# Reading a Binder's Interface, One Substitution at a Time

The binder covers a patch made of an exposed strand, a neighbouring helix and nearby loops. The target is a carboxypeptidase regulatory-like domain-containing protein from Posidoniimonas corsicana. Everything said here about structure and binding is inferred by computation, not observed in an experiment.

Target sequence: MTLALLAACGCDDGAVRAAGTVLLEGAPAAGGRLTLTPVSGGERAFGMIDSAGRFDLRARDSSGVAPGSYRVSFRGKLDDRLRARLQQRSINIPNAGELTMVYESPQQATFDVPPEGGEDLQISISKSEGWQVFVSE

Starting binder, 82 residues: SSSLFVVRIEIPTKSLSYEDVRDLIKEKLPDYPVEQIKKDGEGGDVEVNKDGSVSLIFLPGKDAEEKLETYLEIIKVLLENN

A model of the two together, with the target as the first chain:
Amino acid sequence: MTLALLAACGCDDGAVRAAGTVLLEGAPAAGGRLTLTPVSGGERAFGMIDSAGRFDLRARDSSGVAPGSYRVSFRGKLDDRLRARLQQRSINIPNAGELTMVYESPQQATFDVPPEGGEDLQISISKSEGWQVFVSE
Amino acid sequence: SSSLFVVRIEIPTKSLSYEDVRDLIKEKLPDYPVEQIKKDGEGGDVEVNKDGSVSLIFLPGKDAEEKLETYLEIIKVLLENN
Repeated sequence: MTLALLAACGCDDGAVRAAGTVLLEGAPAAGGRLTLTPVSGGERAFGMIDSAGRFDLRARDSSGVAPGSYRVSFRGKLDDRLRARLQQRSINIPNAGELTMVYESPQQATFDVPPEGGEDLQISISKSEGWQVFVSE
Repeated sequence: SSSLFVVRIEIPTKSLSYEDVRDLIKEKLPDYPVEQIKKDGEGGDVEVNKDGSVSLIFLPGKDAEEKLETYLEIIKVLLENN
């Protein structure tokens, strides 16, 4: 079965809405930024992640993104356990709150934006599954 | 098939050169192997980026557990002296 190419918004030059949730270790990632790089070349997509783990991707010249396969880079806050251990080691670490963690998929691991787009897409980063990126419906 | 993320901790130091980072770590953490401090993209545990920030690089799991204590000390040294 082929989904219709006539998605409601973002269809003028094939751009579609790509929104969803980032899960980190099974829980919504609170904050952060996604950068998605097309495997086949083309324009990158970006999305800020809100406090509930929601993202809504955009390419620079569009209100949506092109369907296709992307490599994922997720930049988030330092893990709470690591932050707590830093606090235990020093009272006076300036700018420790600006530390970030970056998770970058290898070139072969892709996140696929479907031809019809979606609002409930999922990017899941999990240690128990080898830190994989998944698309779910 | 599964894919494994490479993880890095980004330390937002300002304007430190590779030599600045190497020399500071050598002074404050003299047992740390300086050959693991590399410029961006050269394949080290500690990479000094062109913008002066520093990345601490690991794979999750055993690699991270083995490096964690040392990485916490590097973070402390760099943030206290930048």

The first reference is this starting binder. Its strand 1 runs along the target strand holding T100, V102 and E104, pairing through backbone hydrogen bonds. Just before that strand, binder F5 sits among target Y103, I125 and W131. Binder helix 2 lies over the target helix, where its acidic residues face R85 and R89 and its leucines cover greasier ground. Each design below is compared with the reference of the moment, which is replaced only when a design is predicted to surpass it.

## F5L, L72V and L79F

Q: In the reference, F5 packs against target Y103, E104, S105, I125, W131 and V133. On helix 2, L72 lies on target R85, L86 and R89, and L79 on target I93. Should I expect F5L, L72V and L79F together to leave binding to the target intact, or change it?

A: Change it, for the worse, by prediction; the reference stays. The model gives no dependable placement for any of the three new side chains. Leucine lacks phenylalanine's aromatic ring, which may matter at position 5, but the three substitutions cannot be separated here.

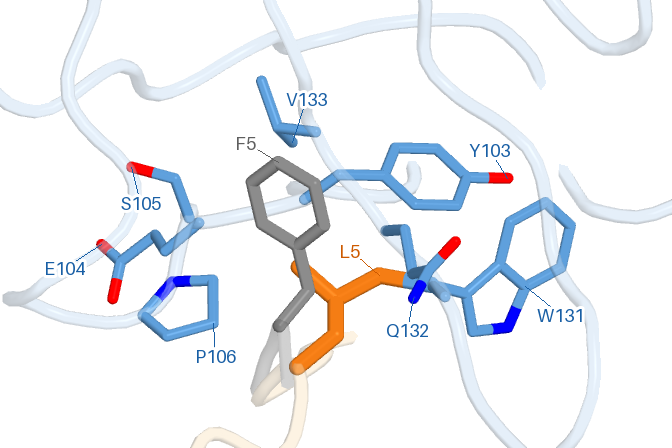
Close-up of F5L, with the old side chain in gray, the new one in orange and target residues Y103, E104, S105, P106, W131, Q132 and V133 in blue. Throughout, dashed lines are the polar contacts of just the one model drawn; the discussion ignores those that don't recur across predictions.

## E73D

Q: E73, on binder helix 2, forms a salt bridge with target R89. Does E73D compromise predicted recognition of the target?

A: No, predicted recognition is essentially unaffected, and the reference stays. D73 still forms the salt bridge with target R89. Aspartate is shorter than glutamate but carries the same negative charge, which is probably why the exchange is tolerated.

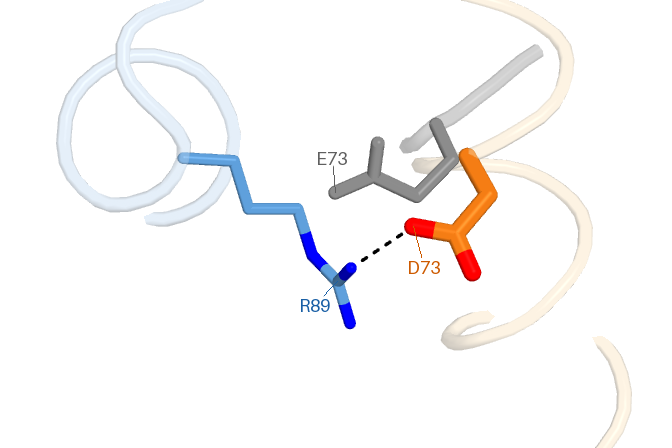
Close-up of E73D, with target residue R89 drawn.

## L68F and E69F

Q: These neighbours sit on binder helix 2. L68 packs on target L82 and R85, while E69 forms salt bridges with target R85 and R89. Characterise the predicted binding outcome of L68F with E69F.

A: Impaired binding, by prediction, so the reference is kept. Neither phenylalanine is placed with confidence. A likely contributor is the lost charge at position 69, since phenylalanine cannot form a salt bridge with an arginine. The share owed to L68F remains unknown.

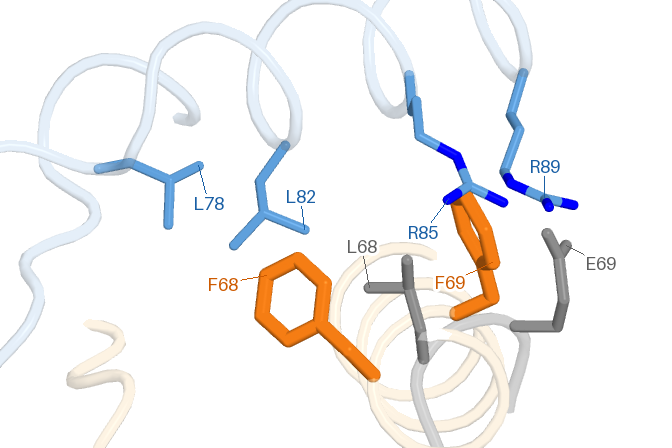
Close-up of L68F and E69F, the variant laid onto the earlier design's pose, with target residues L78, L82, R85 and R89 drawn.

## E69K

Q: Now position 69 changes alone. The glutamate there bridges target R85 and R89. Should I expect E69K to leave binding to the target intact, or change it?

A: Change it, for the worse, the model predicts; the reference is unchanged. K69 makes only slight contact with target R89, and both salt bridges are gone. Lysine is positively charged, like the arginines it faces, so the lost attraction is a reasonable explanation.

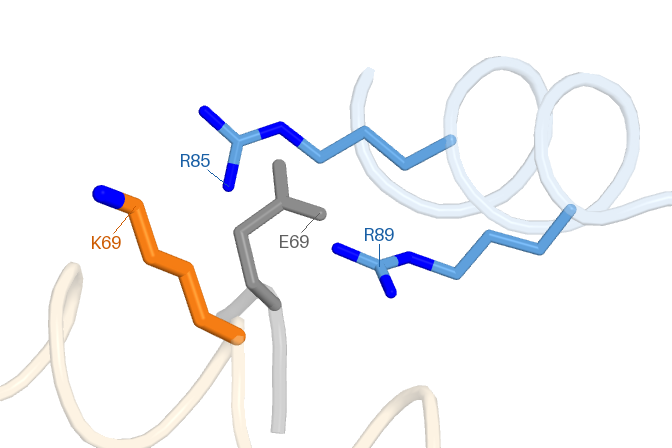
Close-up of E69K, with target residues R85 and R89 drawn.

## S1T, F5L and E69A

Q: S1 has no steady contact with the target. F5 fills its pocket of target Y103, E104, S105, I125, W131 and V133, and E69 bridges target R85 and R89. Does the combination of S1T, F5L and E69A compromise predicted recognition?

A: Yes, recognition is predicted to be compromised, and the reference stays. L5 keeps target Y103, I125 and W131 but loses the rest, A69 only grazes the two arginines, and T1 finds no steady partner. Alanine has no charge to offer, which probably hurts, though this design cannot apportion the loss.

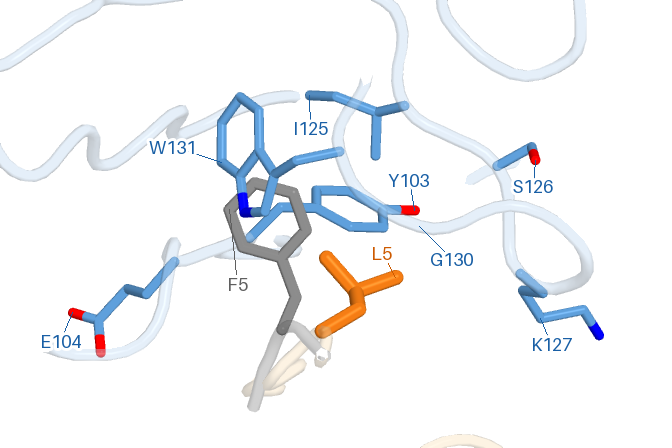
Close-up of F5L, with target residues Y103, E104, I125, S126, K127, G130 and W131 drawn.

## S3E

Q: S3, in the loop near the binder's start, packs on target P106 and A109. Characterise the predicted binding outcome of S3E.

A: Unchanged binding, to within the model's discrimination; the reference stays. E3 has only a light touch on target P106, while binder E65, elsewhere, gains a salt bridge with target R81. The small contact given up at position 3 seems to contribute little.

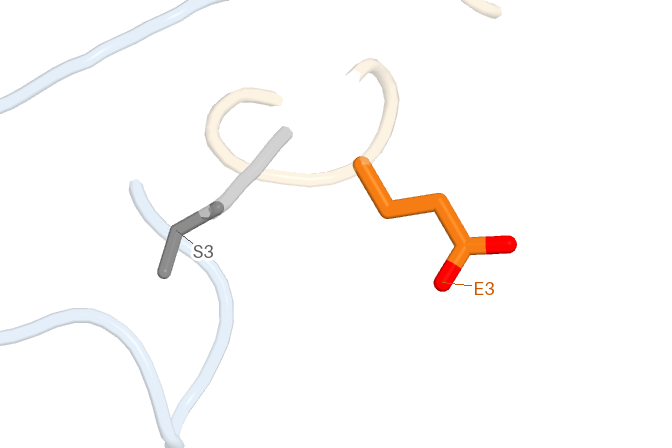
Close-up of S3E, the old binder laid onto the new pose, with no target residue close enough to be drawn.

## E69L

Q: The reference still has E69, with its salt bridges to target R85 and R89. Should I expect E69L to leave binding to the target intact, or change it?

A: Change it, much for the worse, according to the prediction. The reference is retained. L69 has no trustworthy placement at the interface. Leucine is close to glutamate in size but uncharged, so the likely problem is a greasy side chain facing two arginines that have lost their partner.

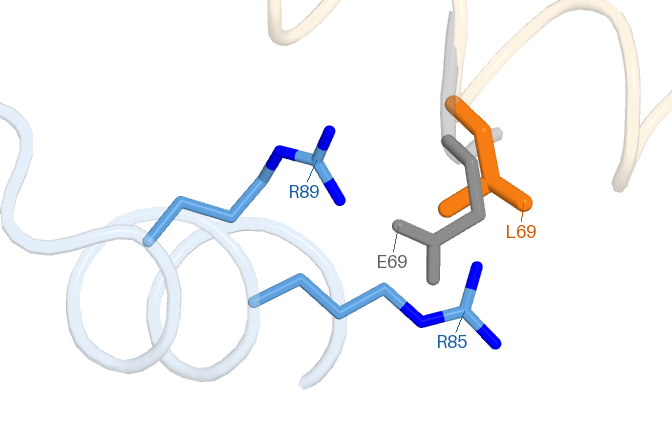
Close-up of E69L, with target residues R85 and R89 drawn.

## F5I

Q: F5 meets target Y103, E104, S105, I125, W131 and V133. This time it changes alone. Does F5I compromise predicted recognition of the target?

A: No, recognition is predicted to be about the same, and the reference stays. I5 keeps target Y103 and W131, gives up the other four, and picks up S126 and G130. Isoleucine has no ring but is still hydrophobic, which may be enough to hold this site.

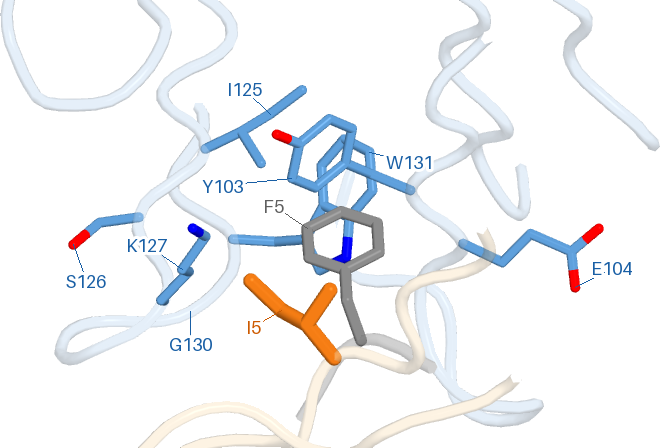
Close-up of F5I, with target residues Y103, E104, I125, S126, K127, G130 and W131 drawn.

## P60L

Q: P60 lies in the loop leading into binder helix 2 and has no steady contact with the target. Characterise the predicted binding outcome of P60L.

A: Improved binding, by a large predicted margin; the design with L60 becomes the reference. L60 packs on target K127, although binder R8 and E10 lose packing on target V102, and L68 loses it on target R85. Leucine's longer hydrophobic side chain probably finds a surface that proline does not reach.

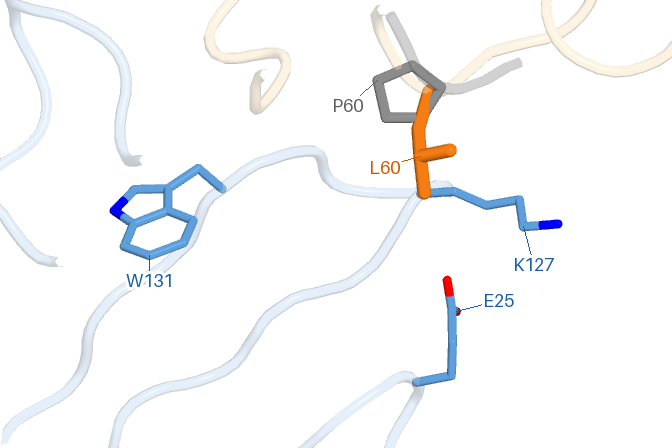
Close-up of P60L, with target residues E25, K127 and W131 drawn.

## L4A and V6I

Q: With L60 in place, L4 makes slight contact with target P106, and V6, on strand 1, shares a backbone hydrogen bond with target E104. Should I expect L4A and V6I together to leave binding to the target intact, or change it?

A: Change it, for the better, by prediction; both substitutions enter the reference. A4 still only brushes target P106, and I6 keeps the backbone hydrogen bond. Binder E73 also gains packing on target R89. These contacts do not explain the gain, nor show which substitution brings it.

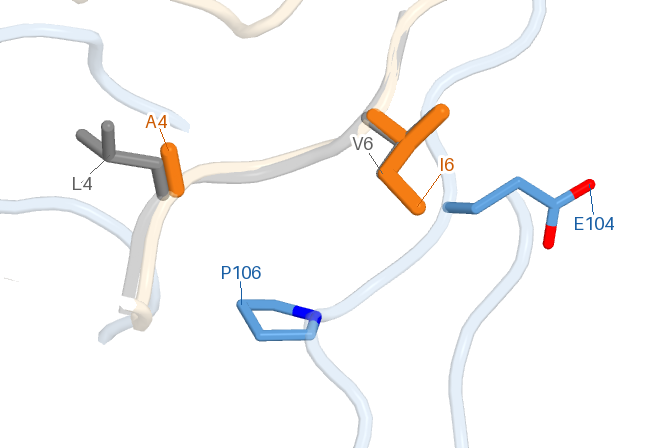
Close-up of L4A and V6I, with target residues E104 and P106 drawn.

## L60I

Q: In the current reference, L60 packs on target Y103, S126 and K127. Does L60I compromise predicted recognition of the target?

A: Yes, recognition is predicted to be compromised, so L60 stays. I60 keeps only target K127. Elsewhere, binder R8 gains a salt bridge with target E104 while E65 loses one with target R85. The two side chains are equally greasy but differently shaped, and isoleucine's shape probably suits this spot less well.

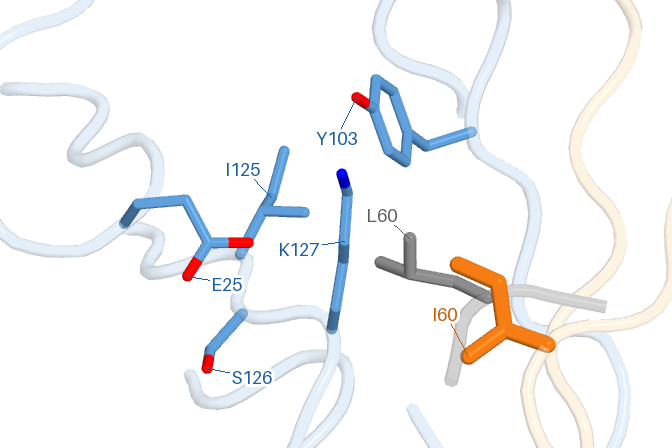
Close-up of L60I, with target residues E25, Y103, I125, S126 and K127 drawn.

## F5W, L68I and E73D

Q: F5 now packs on target Y103, E104, S105, P106, I125, G130 and W131. L68 lightly touches target L82 and R85, and E73 both packs on and bridges target R89. Characterise the predicted binding outcome of F5W, L68I and E73D.

A: Improved binding, by prediction, and all three substitutions enter the reference. W5 loses target G130 and W131 but gains V72, I68 touches the same residues as before, and D73 keeps its salt bridge. Tryptophan's large aromatic surface may help, but no design isolates it. E73D alone made little predicted difference in the starting binder.

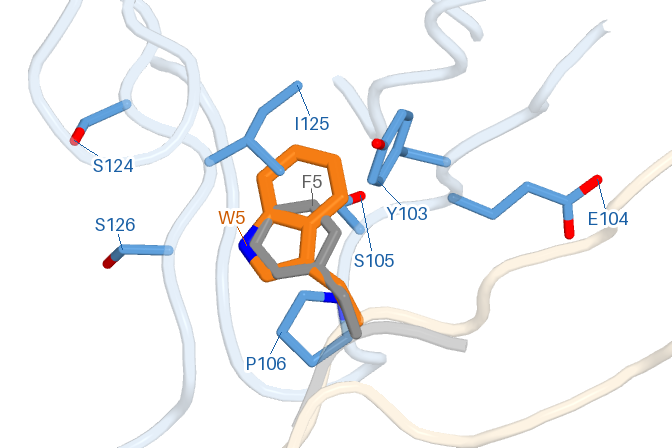
Close-up of F5W, with target residues Y103, E104, S105, P106, S124, I125 and S126 drawn.

## I11Y and G61P

Q: I11, at the end of strand 1, packs on target L99. G61, beside L60 in the loop, barely meets target K127. Should I expect I11Y with G61P to leave binding to the target intact, or change it?

A: Change it, much for the worse, in the model's estimate; the reference stays. Neither new residue is placed reliably. Tyrosine is bulkier and more polar than isoleucine, and proline is more rigid than glycine. Either could be responsible, and nothing here separates them.

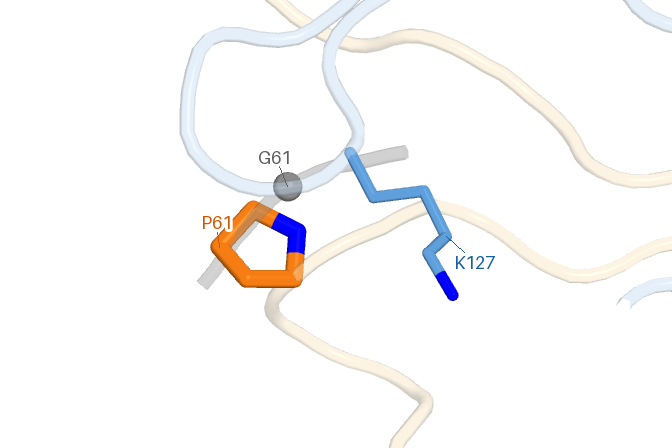
Close-up of G61P, with target residue K127 drawn.

## E69K in the current reference

Q: E69 still bridges target R85 and R89, but the binder around it now differs at six positions from the starting one. Does E69K compromise predicted recognition here?

A: No, recognition is predicted to be about the same, and the reference keeps E69. K69 merely grazes target R85. Binder L72 gains target L82, while K76 trades R89, S90 and I93 for I91. The charge argument alone would forecast a loss; perhaps the improved contacts elsewhere make this position less critical.

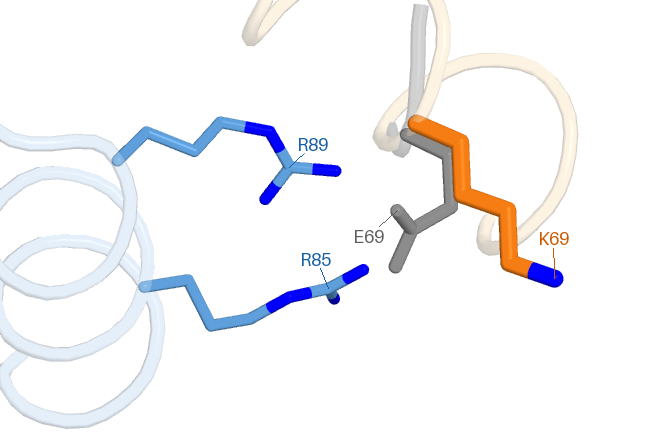
Close-up of E69K, with target residues R85 and R89 drawn.

## W5L, L56V and L79F

Q: W5 packs on target V72, Y103, E104, S105, P106 and I125. L56, on strand 4, has no steady target contact, and L79 packs on target I93 and L99. Characterise the predicted binding outcome of W5L, L56V and L79F.

A: Impaired binding, with a large predicted drop; the reference stays. L5 holds only target Y103, I125 and G130, and F79 exchanges I93 for N95. Binder L60 also loses target Y103 and S126. Leucine offers much less surface than tryptophan, a plausible part of the loss, though three substitutions share it.

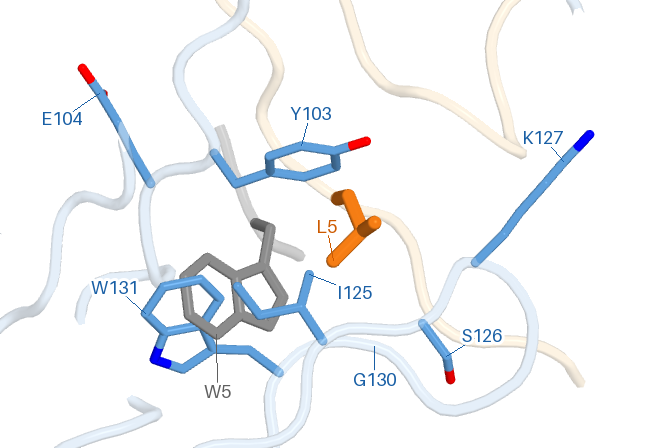
Close-up of W5L, with target residues Y103, E104, I125, S126, K127, G130 and W131 drawn.

## S2K

Q: S2, near the start of the binder, makes faint contact with target P106 and Q107. Should I expect S2K to leave binding to the target intact, or change it?

A: Leave it intact, as far as the prediction can tell; the reference stays. K2 touches the same two residues and Q108, all lightly. With so little contact before or after, a neutral result is unsurprising.

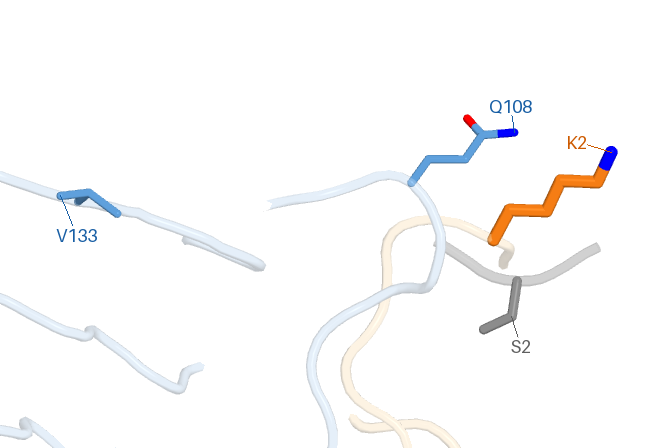
Close-up of S2K, with target residues Q108 and V133 drawn.

## I6K and I9H

Q: Both positions lie on strand 1. I6 shares a backbone hydrogen bond with target E104, and I9 packs on target M101. Does I6K with I9H compromise predicted recognition of the target?

A: Yes, recognition is predicted to be severely compromised, and the reference stays. Yet K6 keeps the backbone bond and adds packing on target E104, and H9 reaches L82 as well as M101. Local contacts therefore do not explain the drop. Putting polar side chains where hydrophobic ones sat is one possible cause.

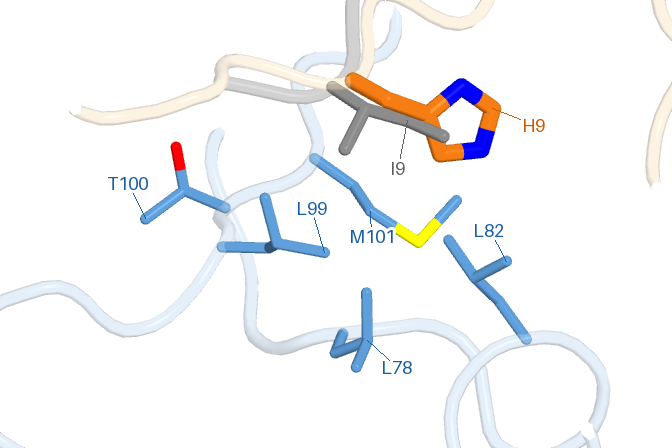
Close-up of I9H, with target residues L78, L82, L99, T100 and M101 drawn.

## S3N

Q: S3 now makes only light contact with target P106, S128, W131 and V133. Characterise the predicted binding outcome of S3N.

A: Unchanged binding, by prediction; the reference keeps S3. N3 lightly touches target P106 and E129. One small polar residue replaces another at a loosely held edge, so little seems to be at stake.

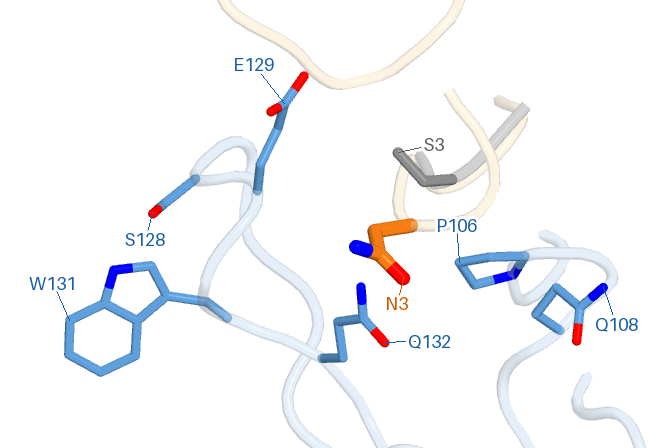
Close-up of S3N, with target residues P106, Q108, S128, E129, W131 and Q132 drawn.

## S1F, V7M and I9F

Q: S1 has no steady target contact. On strand 1, V7 packs on target Y103 and I9 on target M101. Should I expect S1F, V7M and I9F together to leave binding to the target intact, or change it?

A: Change it, much for the worse, by prediction; the reference stays. M7 adds target M101 to Y103, and F9 adds L82 to M101, while F1 still finds nothing steady. Binder E65 swaps its salt bridge from target R85 to K127. More contact at the changed positions does not rescue the design; the larger side chains may fit poorly.

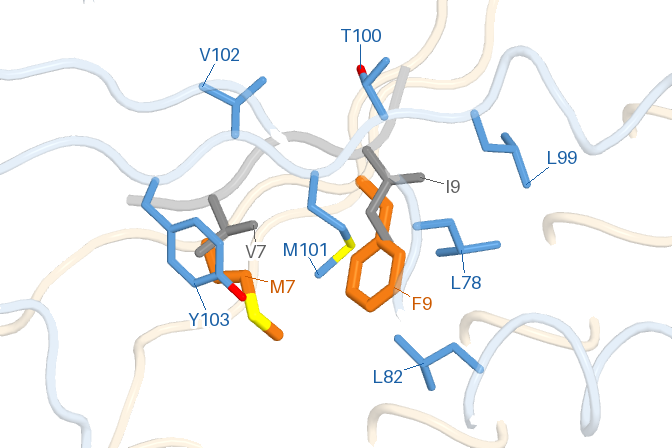
Close-up of V7M and I9F, with target residues L78, L82, L99, T100, M101, V102 and Y103 drawn.

## The final binder

The last reference is the best design overall, predicted to bind far better than the starting binder. It carries L4A, F5W, V6I, P60L, L68I and E73D.

Final binder: SSSAWIVRIEIPTKSLSYEDVRDLIKEKLPDYPVEQIKKDGEGGDVEVNKDGSVSLIFLLGKDAEEKIETYLDIIKVLLENN

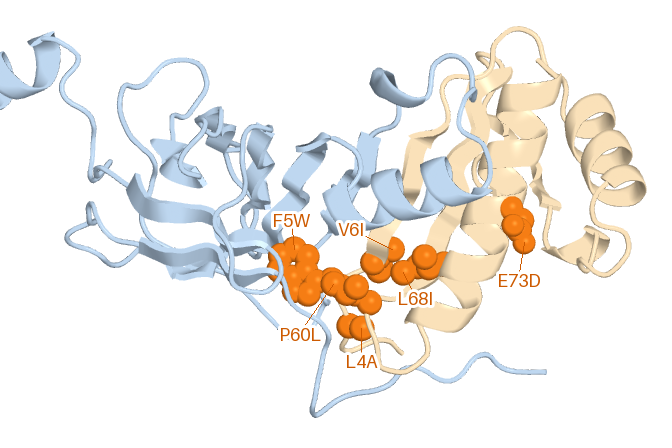
The whole final complex, with the target in pale blue, the binder in pale orange and the side chains that differ from the start as orange spheres.

## What this target wants from a binder

The predictions favor a strand that pairs with target T100, V102 and E104 through its backbone and carries compact hydrophobic side chains at positions 7, 9 and 11. Designs with histidine or phenylalanine at 9, or tyrosine at 11, all fall far behind, though always alongside other substitutions.

Position 5 calls for a broad hydrophobic side chain against target Y103 and I125. Tryptophan is in the best design, and isoleucine matches phenylalanine when tested alone. Leucine appears only in combinations that lose.

Position 60 gives the clearest lesson, because it changes alone both times: leucine is favored over both proline and isoleucine.

On helix 2, acidic residues suit target R85 and R89. Glutamate at 69 is the safest choice: leucine is strongly disfavored, and lysine costs binding in the starting binder but not in the later one. At 73, glutamate and aspartate are interchangeable in the starting binder. Leucine at 79 is best left alone, since phenylalanine there appears only in losing combinations.

Positions 2 and 3 tolerate the polar and charged residues tried, so they offer freedom but little predicted gain. What to avoid is uncharged bulk facing the arginines and, more tentatively, polar or oversized side chains on the pairing strand.